Redesigning a minibinder for a Micromonospora condensation domain-containing protein

The target is a condensation domain-containing protein from Micromonospora.

Target sequence: MRYLEPPEVDLFLQDLRDGPSRRFRRVVVRYASDGISVDSLAAAQQRLIDDVPELADRVRRDQGGWRYEPCPVAPEVYVETHQIDIEDEAARTRLNLERDRPLDPVMGPLIRISVLRYRSGDAHLLLALHELAARMRSSRAVMRSLLAVATPVSPPAG

Starting binder: GKTLEDHLKDARKMLKELGKLEELKRLFQEFKEFFGENFPDASLEILEKYHDVRELFSDATSGDKKKVKKHVEAWIEFIKILMKLQ

In silico complex, binder last:
Amino acid sequence: MRYLEPPEVDLFLQDLRDGPSRRFRRVVVRYASDGISVDSLAAAQQRLIDDVPELADRVRRDQGGWRYEPCPVAPEVYVETHQIDIEDEAARTRLNLERDRPLDPVMGPLIRISVLRYRSGDAHLLLALHELAARMRSSRAVMRSLLAVATPVSPPAG
Amino acid sequence: GKTLEDHLKDARKMLKELGKLEELKRLFQEFKEFFGENFPDASLEILEKYHDVRELFSDATSGDKKKVKKHVEAWIEFIKILMKLQ
């Protein structure tokens, strides 16, 4: 458990002030034609949290300032399974809704991994990092690590 | 759109209906959007109080009626503070 540094406090206060905004999270979306192993994603998420504990935290205030505090509920991989094709307009609607779903630092956690599965066994993988978390780990690097373990083929070349 | 008085009425309604968690979530989401749109220059003191209300909301999402009441009472007091600023 640690206090936010001054730039992190500024970022957090801007999030509080602005209301619902896409500014305060990064969302990376990837298509997986061969599907996604949810169990492998859950294991990868746990390893990320072991490396960067703040990913599973929320922001709280005490007499010393603003701090990262563990969420009472551990992050889980969010999964939707739809009997539609990825080309269907309904699939784009679901993708946009999940892309826009809020990531609130007061509620926590600061990371969310989502899988949208389609009829043919293909899927979208979404990673949302709050901007506080994105300062600690690159969202693109995190996505690369997720794909490396969650797809059935050898890790992708760099 | 809704005024501070409208949001105060919403919060007072929720104080009488502590079991309606989904309605609380919807009304408080509307308040968060309202705050962002109408108080873009809120002072640090106001933001600290707002965070405290948001923290209590996070606890209230368990549905525990004692936590819901604590959140709604703090929400009402925060609205009253904002009314003094206008």

All structures and binding outcomes here come from calculation, not measurement.

1. What do G36E and R54L do to the starting binder, our first template? G36 grazes target R17, D18 and G19, while R54 forms a salt bridge with target D104 and touches V106. Result: predicted affinity decreases sharply. E36 hydrogen-bonds to target S21 but brings negative charge near D18, and L54 keeps only the V106 contact. Repulsion and the lost bridge may both contribute.

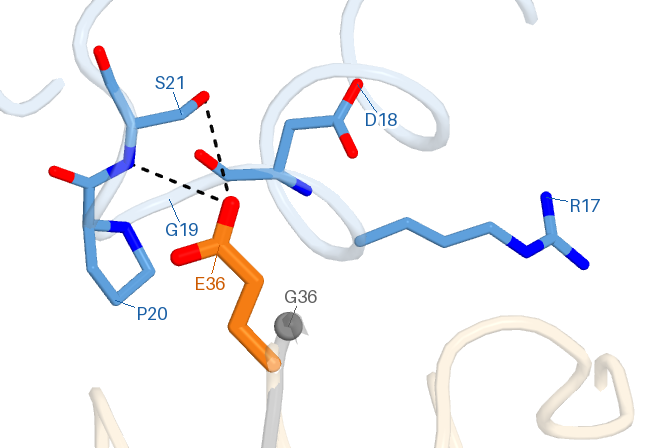
G36E beside target R17 to S21, with the old side chain gray, the new one orange and target residues blue. In every panel, a dashed line is a polar contact in that particular model; the text counts only contacts that most of the models share.

2. How do E33A and Y50F fare? Binder E33 rests against target P20, and Y50 against target L16. Result: the modelled interaction gets weaker. A33 makes no lasting contact, and F50, lacking tyrosine's hydroxyl, only brushes L16. Looser packing is a plausible cause, though the two effects cannot be separated.

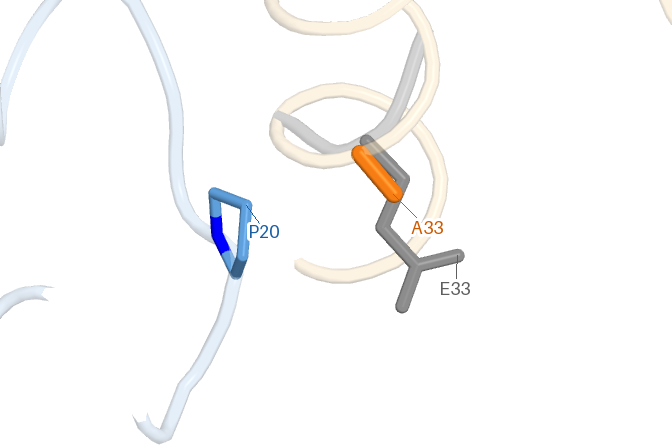
E33A near target P20.

3. What about R54L with E55Q? These neighbors in the binder's third helix form salt bridges with target D104 and R60, respectively. Result: the pair is computed to be highly unfavorable. The candidate has no reliable pose, so its contacts are unknown. Removing two charges that complement the target is a possible explanation.

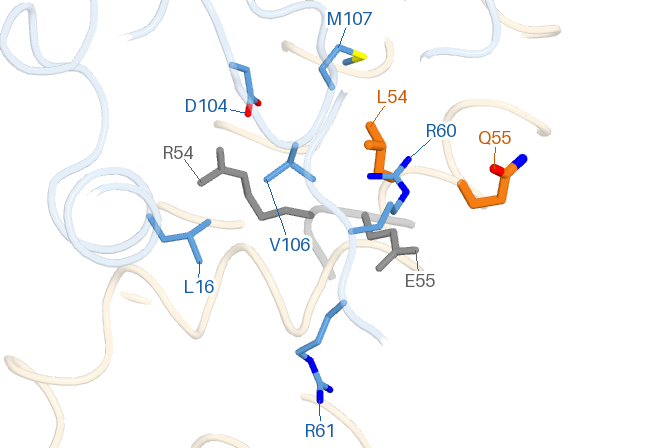
R54L and E55Q overlaid on the template's pose, near target R60, D104 and V106.

4. And if E55Q accompanies D52M? Binder D52 pairs with target R61, and E55 with R60. Result: predicted affinity is essentially unchanged, and the template stays. M52 has no steady partner, but Q55 still lies against R60 and hydrogen-bonds to the R61 backbone. Binder E48 takes over the salt bridge to R61, which may compensate.

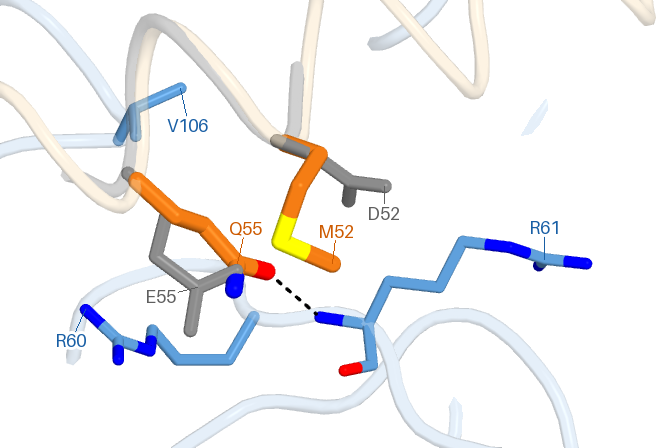
D52M and E55Q with target R60, R61 and V106.

5. What happens with isoleucines, Y50I and S58I? Binder Y50 contacts target L16, and S58 contacts target M107. Result: the calculation strongly disfavors this candidate. I58 reaches both V106 and M107, but I50 loses L16, and the salt bridges from binder K32 and D59 disappear. Isoleucine may be too short at 50, too bulky at 58, or both.

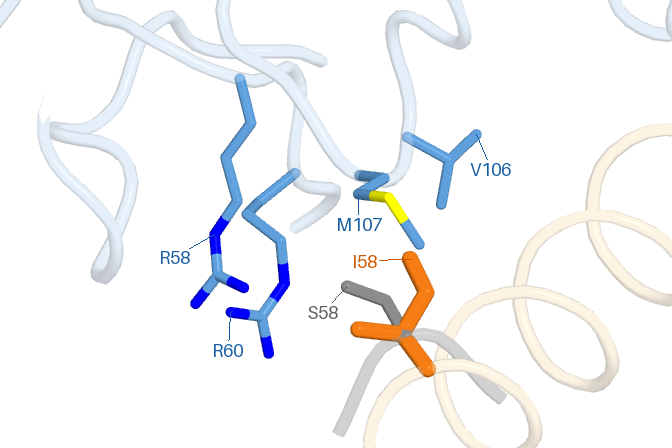
S58I among target R58, R60, V106 and M107.

6. How does Y50V combine with H51F? Next to the Y50 contact with target L16, binder H51 nestles among target F12, R60, R61, W66 and V106 and hydrogen-bonds to the V59 backbone. Result: the modelled interaction gets much weaker. No dependable pose emerges. Valine may fall short of L16, as isoleucine did, and the role of F51 cannot be judged separately.

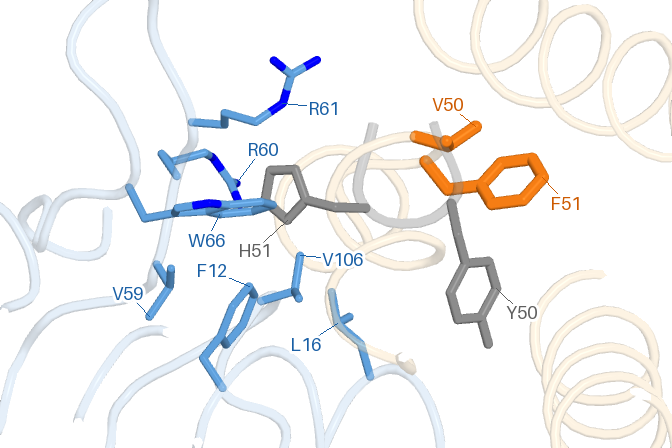
Y50V and H51F overlaid on the template's pose, near target F12, L16 and W66.

7. What follows from the longer side chains of D52E and S58M? Binder D52 bridges to target R61, and S58 lies against target M107. Result: the substitutions are predicted to impair binding severely. E52 yields R61 to binder E48, while M58 touches target R58 and M107. The K32 and D59 bridges vanish as they did with I58, hinting that bulk at 58 disturbs the fit.

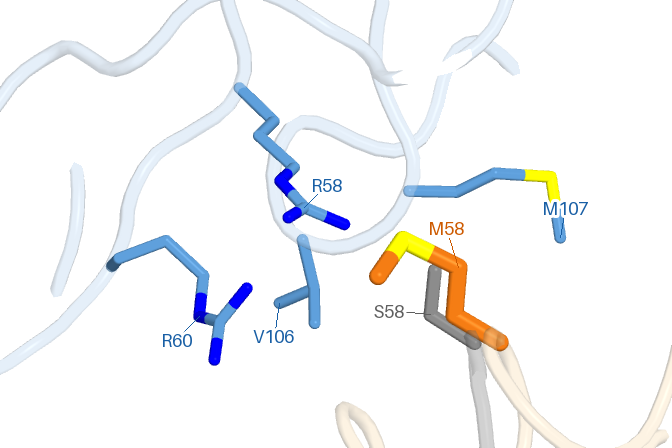
S58M among target R58, R60, V106 and M107.

8. What do the charge-preserving D52E and R54K do? Binder D52 pairs with target R61, while R54 engages target D104 and V106. Result: predicted affinity decreases. E52 again gives up R61 to binder E48. K54 keeps both of arginine's partners and adds target L16, so side-chain geometry may matter as well as charge.

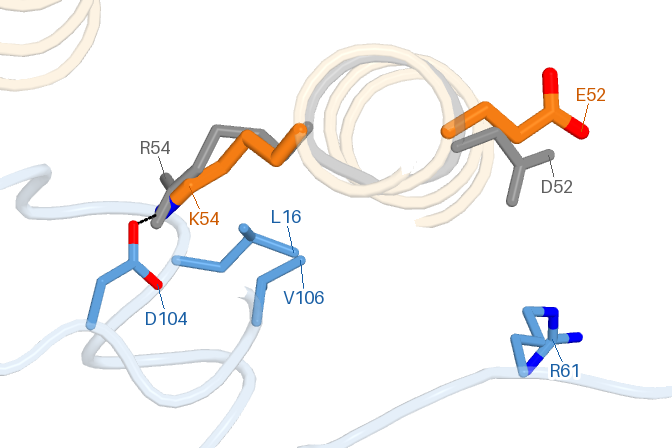
D52E and R54K with target L16, R61, D104 and V106.

9. What is the effect of two aromatics, E33F and E48W? Binder E33 touches target P20, and E48 lies against target R61 and W66. Result: the calculation is about neutral, so neither is kept. Both rings retain the glutamates' partners, suggesting that these sites have room but offer little reward for bulk.

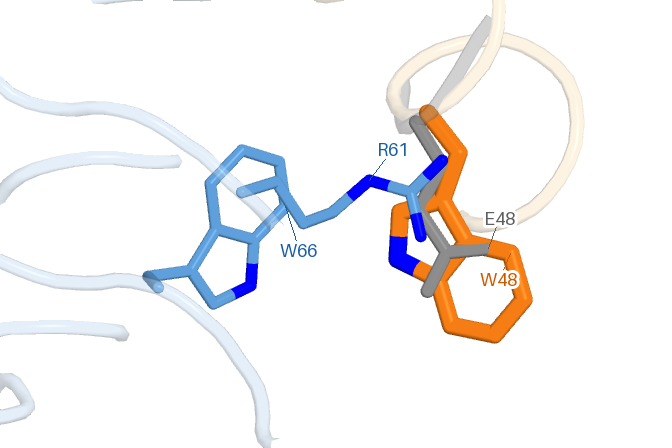
E48W against target R61 and W66.

10. How about shortening two side chains with Q29N and E48D? Binder Q29 skims target P20, and E48 contacts target R61 and W66. Result: this candidate is computed to be unfavorable. N29 has no stable contact, and D48 gains a salt bridge to R61 but loses W66. Binder L44 and L47 also leave target L13, and H51 loses its hydrogen bond. The new bridge apparently cannot offset these losses.

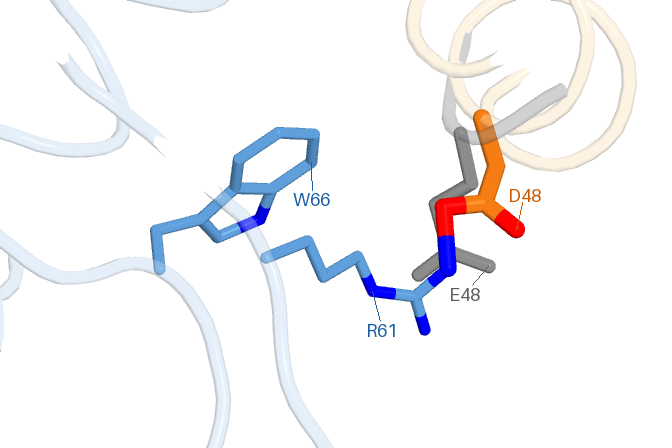
E48D with target R61 and W66.

11. What if R54K comes with D41E? Binder D41, in a loop, lightly touches target R17, while R54 meets target D104 and V106. Result: the pair is predicted to impair binding. E41 remains marginal, and K54 again contacts L16, V106 and D104. Both lysine candidates fall behind, which suggests a preference for arginine's broad guanidinium group, though the contacts don't show why.

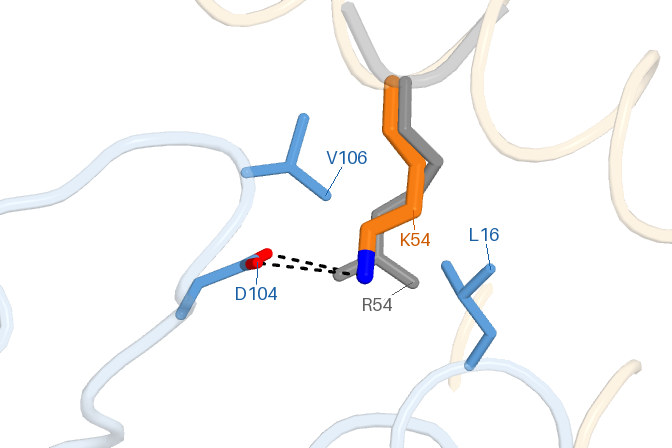
R54K with target L16, D104 and V106.

12. How do K32M and H51F fare together? K32, in the binder's second helix, bridges to target D104, and H51 occupies the pocket around target F12 and W66. Result: the modelled interaction gets stronger, and this candidate becomes the template. M32 settles against target P20. F51 keeps histidine's neighbors and trades the V59 hydrogen bond for packing, while binder R54 gains target L16. Better nonpolar packing probably helps, although neither substitution can be credited alone. F51's earlier setback may therefore reflect its partner, Y50V.

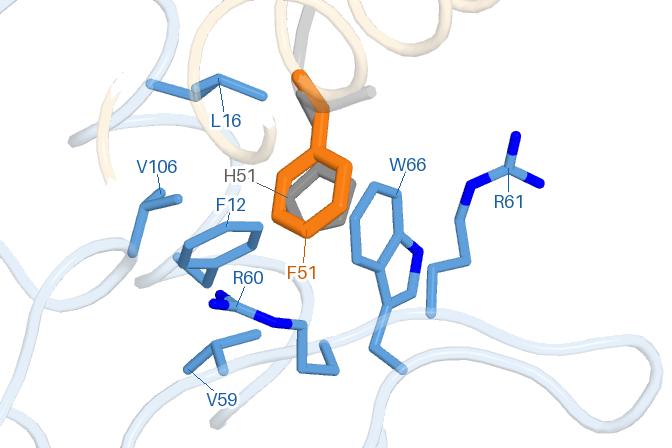
H51F surrounded by target F12, L16, V59, R60, R61, W66 and V106.

13. What do M32F and Y50K do to this template? Binder M32 contacts target P20, and Y50 contacts target L16. Result: predicted affinity decreases steeply. The pose is too uncertain to assign contacts. Lysine may be a poor neighbor for nonpolar L16, consistent with the other losses of Y50, but the ring at 32 could also contribute.

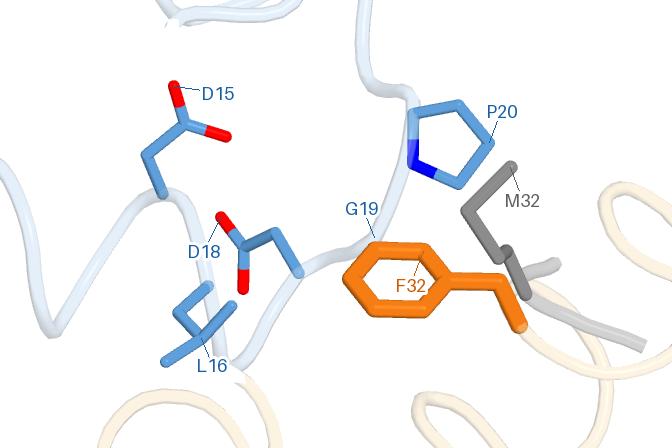
M32F overlaid on the template's pose, near target L16 and P20.

14. What comes of two serines, E33S and D59S? Binder E33 touches target P20, and in this template D59 forms salt bridges with target R58 and R60. Result: the calculation favors the pair, and both carry into the new template. S33 only grazes P20, S59 has no persistent partner, and binder L47 loses a contact with target L16. The contacts do not explain the gain.

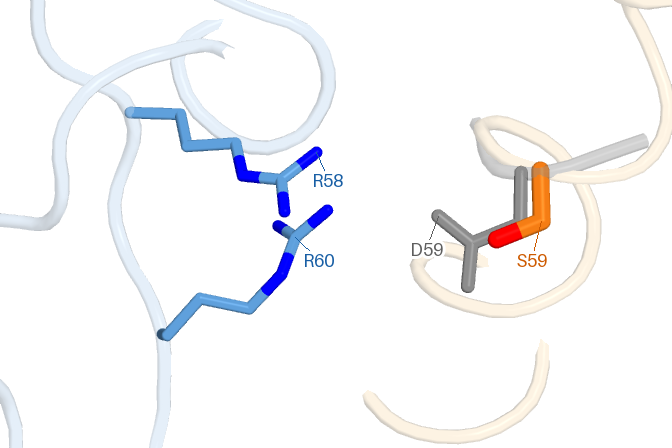
D59S near target R58 and R60.

15. What about F57Y and I79V? These binder residues, in the third and fourth helices, have no steady contact with the target. Result: they are computed to be very unfavorable. No trustworthy pose is found. An added hydroxyl and a lost methyl group might disturb the binder's own packing, but that is conjecture.

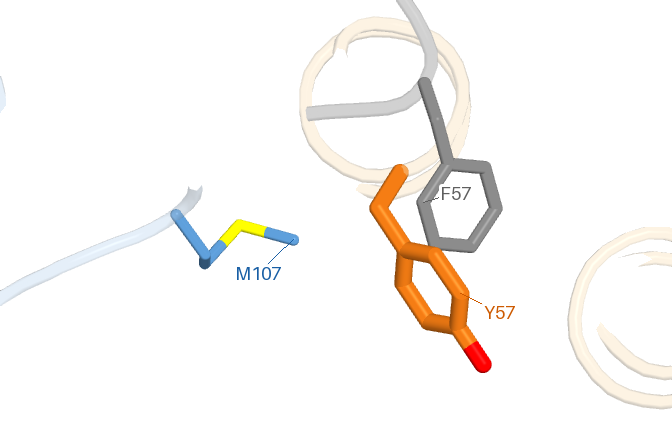
F57Y overlaid on the template's pose, near target M107.

The best design is candidate 14, carrying K32M, E33S, H51F and D59S. Its predicted binding is far better than the starting binder's, and its interface is modelled with confidence.

Final binder: GKTLEDHLKDARKMLKELGKLEELKRLFQEFMSFFGENFPDASLEILEKYFDVRELFSSATSGDKKKVKKHVEAWIEFIKILMKLQ

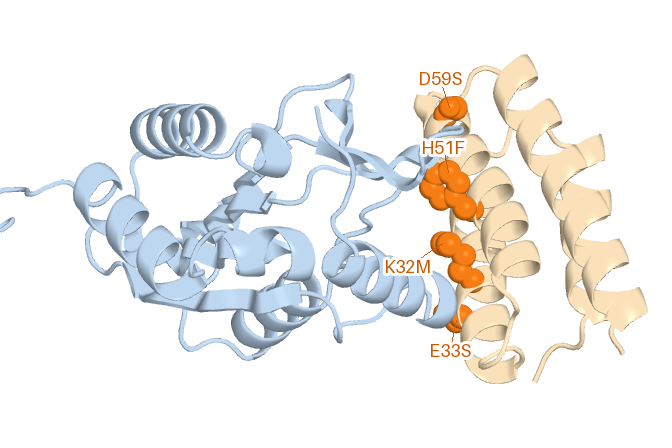
The final complex, with the target pale blue, the binder pale orange and the changed side chains as orange spheres.

The predictions favor an interface carried by the binder's third helix: phenylalanine at 51 in the target's F12/W66 pocket, tyrosine at 50 against L16, arginine at 54 pairing with D104, and a small serine at 58 beside R60 and M107. Acidic binder residues D52 and E55 complement target R61 and R60, although one neutral pair is tolerated. Position 48 accepts glutamate or tryptophan against R61.

Around that helix, the favored design places M32 against target P20, L44 against L13, and L47 and the loop backbone at 40 and 42 against R17. Serines suffice at binder positions 33 and 59, so not every salt bridge needs preserving.

Because substitutions came in pairs, the warnings are tentative. The calculations disfavor candidates that replace Y50 or R54, enlarge S58, lengthen D52 to glutamate, shorten E48, put an acid near target D18, or alter F57 and I79 together.